The target is glutathione peroxidase.

Target sequence: MSSATSFYDLKPADKSGESFDFSTLKGKVVLIVNVASKCGFTPQYKGLEELNKKYGDKGLAILGFPCNQFGHQEPGTQEEISSFCQLNYGVTFPVLKKIDVNGDNADPVYKFLKDQKAGLLGFRGIKWNFEKFLIDSDGKVVGRWASTTSPASLSSEIEKYLSKAGNKL

Starting binder: SERRVREAEEGLDEYEVNADPRTKYYINRLRRALRRGDKRAIRKYVRKLAELRPEWREFLAKIAKV

Backbone model:
Amino acid sequence: MSSATSFYDLKPADKSGESFDFSTLKGKVVLIVNVASKCGFTPQYKGLEELNKKYGDKGLAILGFPCNQFGHQEPGTQEEISSFCQLNYGVTFPVLKKIDVNGDNADPVYKFLKDQKAGLLGFRGIKWNFEKFLIDSDGKVVGRWASTTSPASLSSEIEKYLSKAGNKL
Amino acid sequence: SERRVREAEEGLDEYEVNADPRTKYYINRLRRALRRGDKRAIRKYVRKLAELRPEWREFLAKIAKV
């Protein structure tokens, strides 16, 4: 057994340091993205918010995890990160506490995600900012995409899993 | 295989987004070597990129086996 046996056992911290209990996500389709404010892919926040507005009331939950491990492109405090996301991109989905996604101190969420789904060439590590994981309504990791995959291109896969969960689209 | 070459190139595209011109040069050389299947050139440019960006070593090692 790993440190977490189910996606719903995970409890990362929100931006205030309070526990965000993933059991509250049961029945939802979840998109998890490691994010940064100073990356060439940072404009993807706009596409993520567009997915949130289109599908958020239809059972999609989007979670952003700030991470400074790639080019030191998320150096700010939690307050600075939150202000940046809202002011520049109008982000309304949860942007949680800044974490490590690789290495011995990687957050348990990312240890779980990497264990469940390998990426390009079977590599399990996170290679860059804005990699995506999709979790279905039963807590199974069903997709993983590299940074180069735009949020908009995920719409059909998101709709597939929303429909399987019984949501009207 | 064509799938493994495509995945190697996608990983290189990820790395290129914020890369300096010197790193981009070796990424492009590695891309060409992958497309022609030149295993000696692939290992050469993987080694050079791993020197420039040690944090990429694990993924580059998988490219070297493509």
């Amino acid at each position: 057994m790993s440190s977490a046996t189910s996606f719903y056992d995970l409890k990362p911290a929100d931006k205030s340091g309070e526990s965000f209990d993933f059991s509250t996500l049961k029945g939802k389709v979840v998109l998890i993205v490691n994010v940064a404010s100073k990356c060439g892919f940072t404009p993807q926040y706009k596409g993520l918010e567009e997915l949130n507005k289109k599908y958020g009331d239809k059972g999609l939950a989007i979670l952003g995890f700030p991470c400074n491990q790639f080019g030191h492109q998320e150096p700010g405090t939690q307050e600075e990160i939150s202000s940046f996301c809202q002011l520049n991109y109008g982000v309304t989905f949860p942007v949680l506490k800044k974490i490590d996604v690789n290495g011995d101190n990687a957050d348990p969420v990312y240890k779980f995600l990497k264990d469940q789904k390998a990426g390009l060439l079977g590599f399990r590590g996170i290679k860059w900012n804005f990699e995506k994981f999709l979790i279905d309504s039963d807590g199974k990791v069903v997709g993983r995409w590299a940074s180069t995959t735009s949020p908009a291109s995920l719409s059909s896969e998101i709709e597939k899993y929303l429909s399987k969960a019984g949501n009207k689209l | 295989s064509e799938r493994r070459v495509r995945e190697a190139e996608e990983g290189l595209d990820e790395y290129e987004v914020n890369a300096d011109p010197r790193t981009k040069y070796y990424i492009n050389r590695l891309r060409r070597a992958l497309r022609r299947g030149d295993k000696r050139a692939i290992r050469k440019y993987v080694r050079k990129l791993a020197e420039l960006r040690p944090e990429w070593r694990e993924f580059l090692a998988k490219i070297a086996k493509v």

All structures and effects on binding described here come from computation, not from measurement.

## Mutant 1

What does p.Glu55Met/p.Trp56Met/p.Lys62Val do to the binder's fourth helix, where Glu55 and Trp56 lack stable target contacts and Lys62 lies against target Leu121, Gly122 and Phe123?

The combination is predicted to be deleterious, so the starting design remains the baseline. Met55 reaches target Phe70 and Trp128, but Val62 keeps only Leu121, and binder Phe59 loses target Leu120. These mixed changes leave the cause unclear.

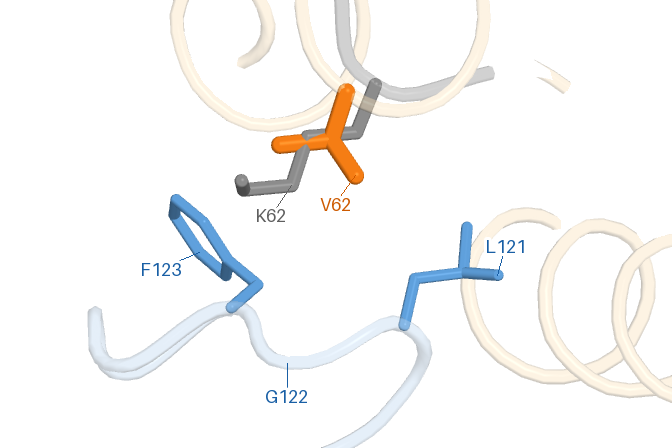
Binder p.Lys62Val (old side chain gray, new orange) beside target Leu121, Gly122 and Phe123 (blue). Only one of the repeated predictions is pictured each time, with dashes for its possible hydrogen bonds; only those that persist from model to model count as bonds in the text.

## Mutant 2

Binder Glu10, in the first helix, touches target Leu120 and hydrogen-bonds to Thr148; loop residue Asn18 meets target Trp128, and Ile63 grazes target Leu121. How does p.Glu10Met/p.Asn18Asp/p.Ile63Val fare?

It is predicted to be strongly beneficial and becomes the baseline. Asp18 hydrogen-bonds to target Gln73 and the Gly40 backbone, Met10 keeps only Leu120, and Val63 still grazes Leu121. The new bonds and a nonpolar partner for leucine may both help.

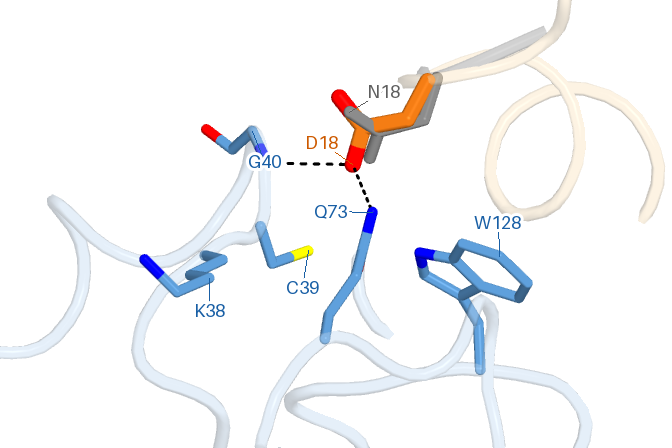
Binder p.Asn18Asp near target Gly40, Gln73 and Trp128.

## Mutant 3

First-helix Glu7 rests against target Leu120 and Leu121 and hydrogen-bonds to the latter's backbone, while binder Ala8 and Val63 only brush Leu121. What follows from p.Glu7Val/p.Ala8Val/p.Val63Leu?

The predicted effect is strongly deleterious. No reliable bound arrangement emerges, possibly because valine's side chain cannot supply Glu7's hydrogen bond.

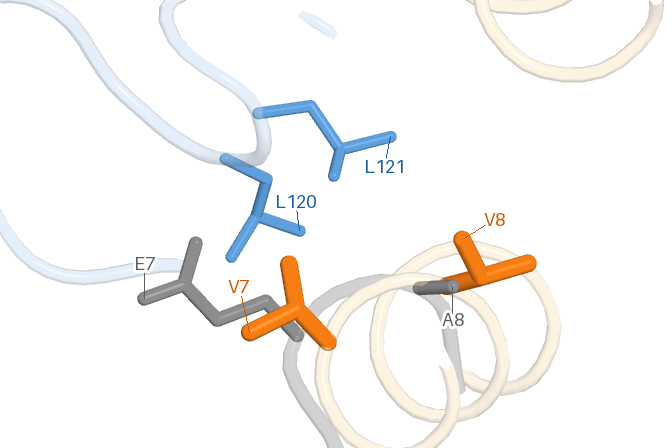
Binder p.Glu7Val/p.Ala8Val beside target Leu120 and Leu121.

## Mutant 4

Binder Glu14 sits among target Lys127, Trp128, Ala146, Ser147 and the like-charged Glu131, forming a salt bridge with Lys127 and hydrogen bonds with Ser147. With Ala8 only skimming target Leu121, what does p.Ala8Tyr/p.Glu14Val do?

This mutant is predicted to be strongly deleterious and cannot be placed with confidence. Losing Glu14's polar network plausibly outweighs any relief of repulsion, though tyrosine's bulk may also interfere.

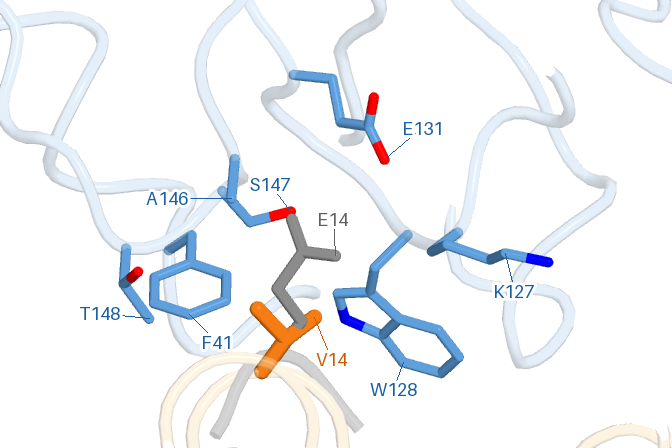
Binder p.Glu14Val among target Lys127, Glu131 and Ser147.

## Mutant 5

Binder Glu55 still has no stable partner, and Lys62 spans target Leu121 to Phe123. What happens with p.Glu55Met/p.Lys62Val?

The pair is predicted to be beneficial and is carried forward. Met55 meets target Phe70 and Trp128, Val62 retains Leu121, and binder Tyr15 gains target Trp128. Flexible, nonpolar methionine probably suits those aromatic rings. Mutant 1 differs in both its background and p.Trp56Met, so either could explain the reversal.

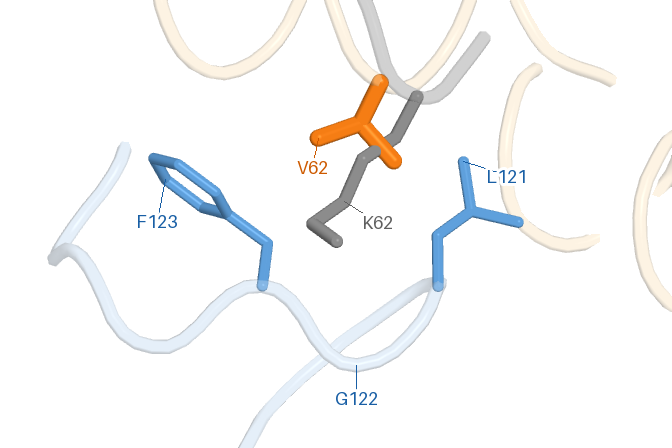
Binder p.Lys62Val with target Leu121, Gly122 and Phe123.

## Mutant 6

Binder Asp13 brushes target Thr148, Asp18 bonds to target Gly40 and Gln73, and fourth-helix Phe59 contacts target Leu121, Phe123 and Lys127. What is the effect of p.Asp13Ala/p.Asp18Ala/p.Phe59Ala?

It is predicted to be strongly deleterious, leaving no dependable model of the complex. Removing hydrogen-bonding groups and an aromatic ring together probably weakens separate anchors.

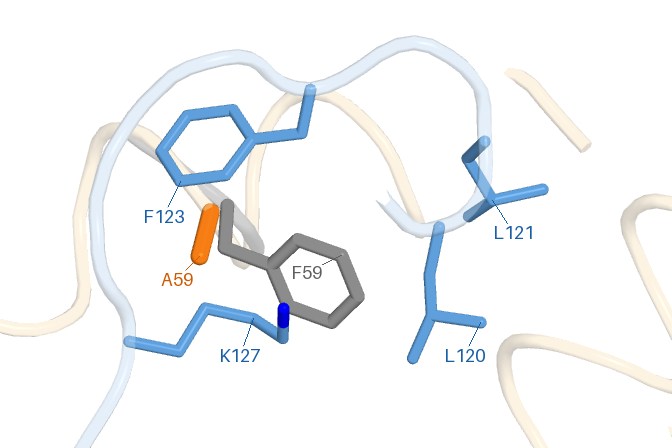
Binder p.Phe59Ala, overlaid on the baseline pose, with target Leu121, Phe123 and Lys127.

## Mutant 7

First-helix Val17 touches target Gly40, Phe41 and Trp128, while binder Glu58 meets target Phe123 and Val63 grazes target Leu121. How does p.Val17Ala/p.Glu58Asp/p.Val63Ile compare?

These substitutions are predicted to be strongly deleterious. Ala17 reaches only Phe41, and target Trp128 trades binder Tyr15 for Glu14. Since Asp58 and Ile63 preserve their positions' contacts, alanine's small size is the likeliest cause.

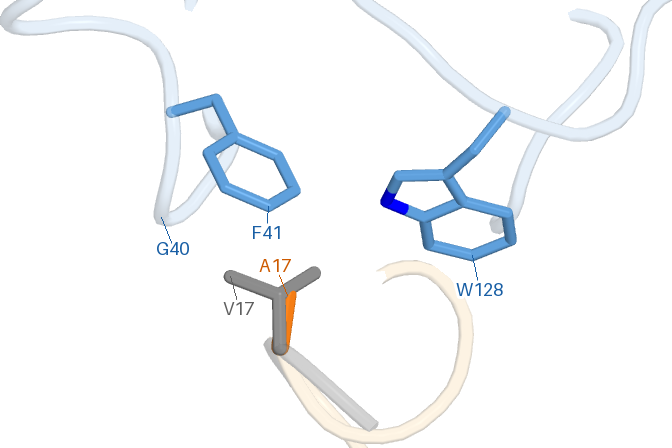
Binder p.Val17Ala facing target Gly40, Phe41 and Trp128.

## Mutant 8

What comes of p.Ile27Leu/p.Trp56Met/p.Glu58Asp, given that second-helix Ile27 has no lasting target contact, Trp56 skims target Trp128, and Glu58 touches target Phe123?

The mutant is predicted to be beneficial and becomes the baseline. Asp58 keeps Phe123, while Leu27 and Met56 make no consistent target contact. The contacts do not explain the gain.

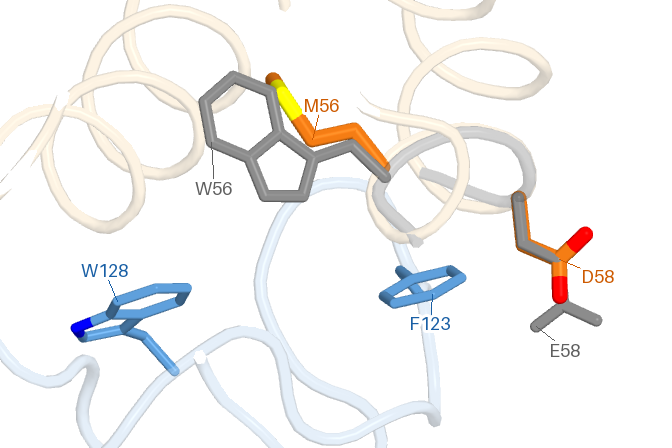
Binder p.Trp56Met/p.Glu58Asp near target Phe123 and Trp128.

## Mutant 9

Binder Asp18 bonds to target Gly40 and Gln73, Met55 meets target Phe70 and Trp128, and Phe59 meets target Leu121, Phe123 and Lys127. What does p.Asp18Thr/p.Met55Trp/p.Phe59Ile bring?

A strongly deleterious effect is predicted, and the binder's placement becomes uncertain. Lost charge at position 18 or altered shape at either hydrophobic position could be responsible.

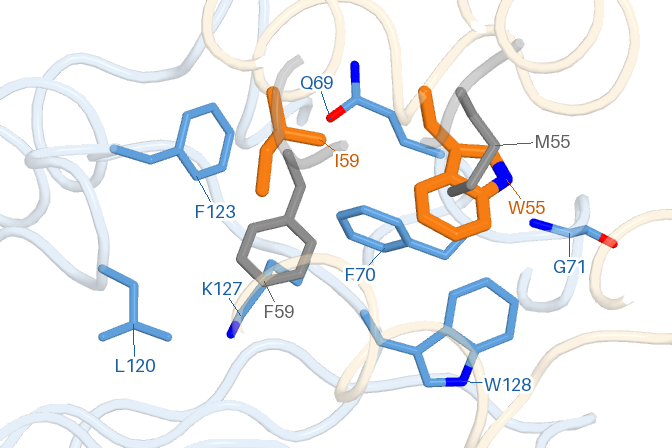
Binder p.Met55Trp/p.Phe59Ile with target Phe70, Phe123 and Trp128.

## Mutant 10

Binder Glu7 engages target Leu120 and Leu121, Val17 touches target Gly40, Phe41 and Trp128, and binder loop residue Arg53 grazes that tryptophan. How does p.Glu7Arg/p.Val17Ala/p.Arg53Phe perform?

It is predicted to be strongly deleterious. Binder Phe53 and Asp18 now lie against Trp128, but Arg7 lacks the bond to the Leu121 backbone and Ala17 retains only Phe41. Those losses apparently outweigh the added packing.

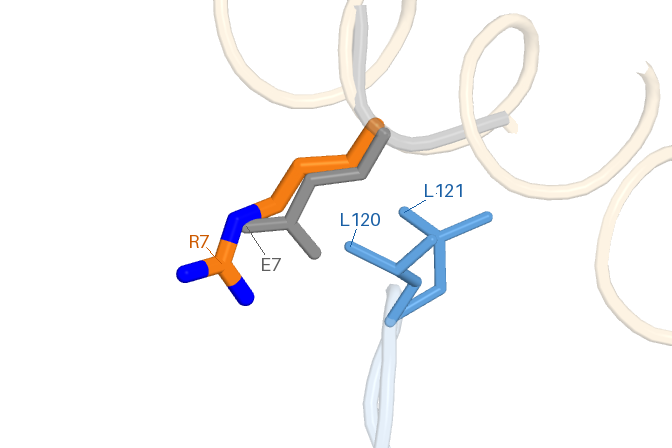
Binder p.Glu7Arg beside target Leu120 and Leu121.

## Mutant 11

Target Leu121 is hydrogen-bonded by binder Glu7, brushed by Ala8 and contacted by the terminal Val66. What results from p.Glu7Ser/p.Ala8Leu/p.Val66Ala?

The prediction is strongly deleterious. Ser7 and Leu8 touch Leu121, but the hydrogen bond disappears and Ala66 disengages. Binder Met10, Met55 and Phe59 lose target Leu120, Phe70 and Leu121, respectively, suggesting a wider loosening.

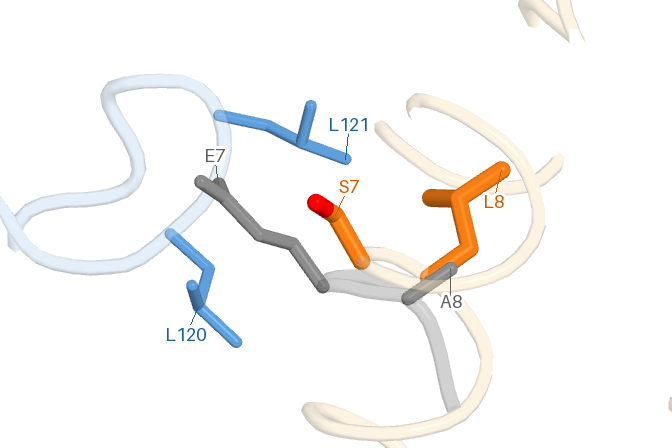
Binder p.Glu7Ser/p.Ala8Leu beside target Leu120 and Leu121.

## Mutant 12

With binder Val17 against target Gly40, Phe41 and Trp128, and Asp58 against target Phe123, what does p.Val17Phe/p.Asp58Thr do?

This pair is predicted to be strongly deleterious. Thr58 keeps Phe123, while Phe17 keeps Gly40 and Phe41 but loses Trp128, which binder Glu14 picks up. Alanine also loses that tryptophan, so valine's shape may matter, although Thr58 could contribute.

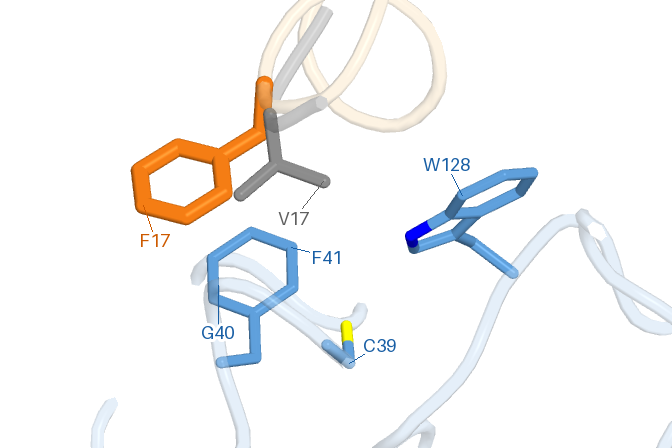
Binder p.Val17Phe facing target Gly40, Phe41 and Trp128.

## Mutant 13

First-helix Tyr15 lies along target Lys127 and Trp128, and binder Asp18 bonds to target Gly40 and Gln73. What is expected of p.Tyr15Leu/p.Asp18Gln?

It is predicted to be strongly deleterious. Gln18 preserves both bonds and adds target Cys39, but Leu15 merely skims Lys127. Binder Val17 and Met55 lose target Trp128 and Phe70, respectively. Reduced aromatic packing or the missing negative charge may account for this.

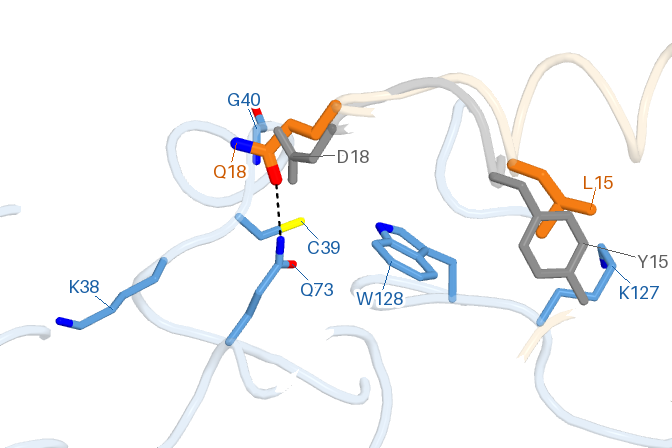
Binder p.Tyr15Leu/p.Asp18Gln with target Gly40, Gln73, Lys127 and Trp128.

## Mutant 14

Binder Arg4 touches target Leu121, Glu7 bonds to that leucine's backbone, and Glu14 pairs with target Lys127 and Ser147. Where does p.Arg4Asn/p.Glu7Lys/p.Glu14Asn lead?

The predicted effect is deleterious. Asn4 and Lys7 maintain the leucine contacts, and Asn14 hydrogen-bonds to target Ser147 and Thr148. The salt bridge and the Leu121 hydrogen bond vanish, suggesting that the carboxylates matter.

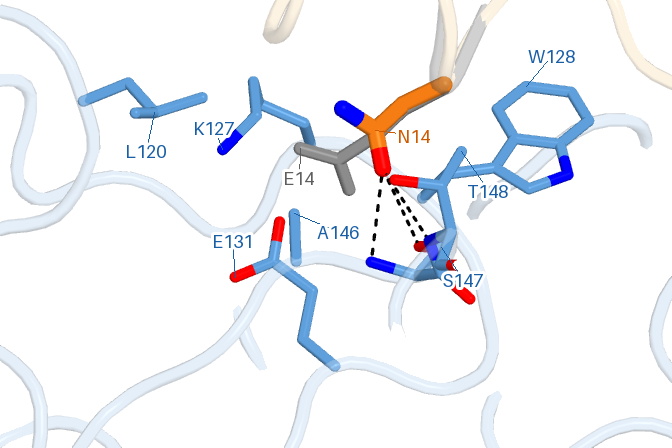
Binder p.Glu14Asn among target Lys127, Ser147 and Thr148.

## Mutant 15

How does p.Glu14Ile/p.Phe59Thr fare, when binder Glu14 bonds to target Lys127 and Ser147, and Phe59 rests on target Leu121, Phe123 and Lys127?

The mutant is predicted to be deleterious. Ile14 touches target Trp128 and Ala146 without polar bonds, and Thr59 only grazes the ring's former partners. Binder Val62 gains target Phe123, but Arg4 loses Leu121, and Glu7 loses Leu120 and its hydrogen bond. Both helices probably sit less snugly.

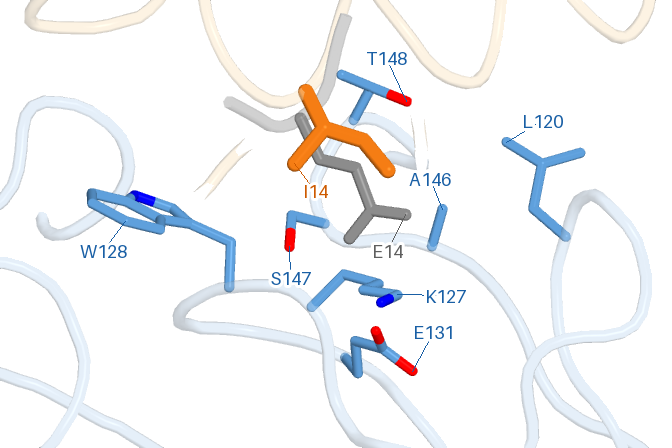
Binder p.Glu14Ile among target Lys127, Trp128, Ala146 and Ser147.

## Mutant 16

Binder Glu7 hydrogen-bonds to target Leu121, and Asp18 to target Gly40 and Gln73. What does p.Glu7Leu/p.Asp18Ala produce?

It is predicted to be strongly deleterious, with no trustworthy binding geometry. Neither new side chain can hydrogen-bond, which may release both ends of the first helix's contact surface.

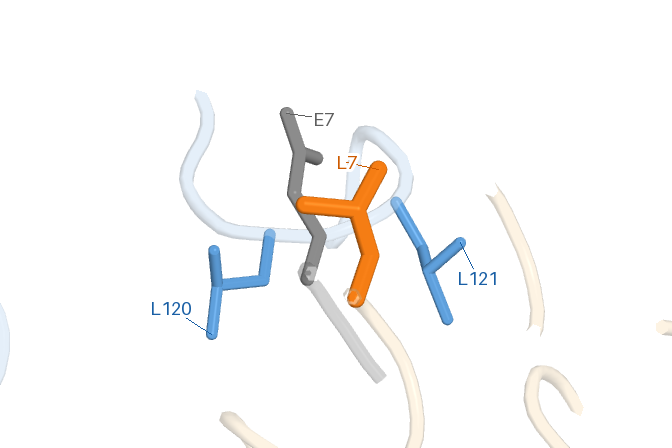
Binder p.Glu7Leu beside target Leu120 and Leu121.

## Mutant 17

Binder Asp18 links to target Gly40 and Gln73, while Phe59 contacts target Leu121, Phe123 and Lys127. What about p.Asp18Asn/p.Phe59Trp?

These substitutions are predicted to be strongly deleterious. Trp59 adds target Leu120 and binder Tyr15 bonds to the Lys127 backbone, but Asn18 keeps only the Gly40 bond. Neutral asparagine may be the poorer acceptor here, or tryptophan may be too bulky.

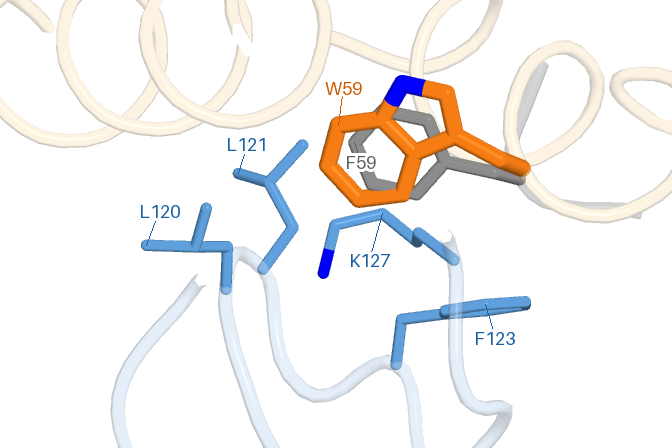
Binder p.Phe59Trp with target Leu120, Leu121, Phe123 and Lys127.

## What the predictions favor

The best design is mutant 8, which also carries the substitutions of mutants 2 and 5. Together they are predicted to be strongly beneficial relative to the start.

Final binder: SERRVREAEMGLDEYEVDADPRTKYYLNRLRRALRRGDKRAIRKYVRKLAELRPMMRDFLAVVAKV

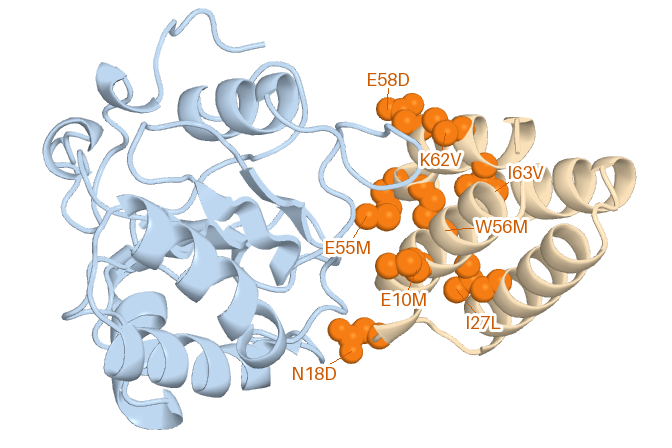
The final complex, with the target pale blue, the binder pale orange and side chains that differ from the start as orange spheres.

Because substitutions come in groups, individual preferences are inferences. The predictions favor acidic anchors on the binder: Glu7 for the target's Leu121 backbone, Glu14 for target Lys127 and Ser147, and Asp18 for target Gly40 and Gln73.

Around these, they favor well-fitted hydrophobic side chains. Binder Met10, Phe59, Val62 and Val66 cover the target patch of Leu120, Leu121 and Phe123. The binder's aromatic Tyr15, compact Val17 and flexible Met55 surround target Trp128, with Val17 also reaching target Phe41 and Met55 target Phe70.

They disfavor combinations that neutralize or reverse the anchors' charges, resize binder Val17, or replace the rings of binder Tyr15 and Phe59. Added hydrophobic bulk is not predicted to rescue any mutant here that loses an anchor.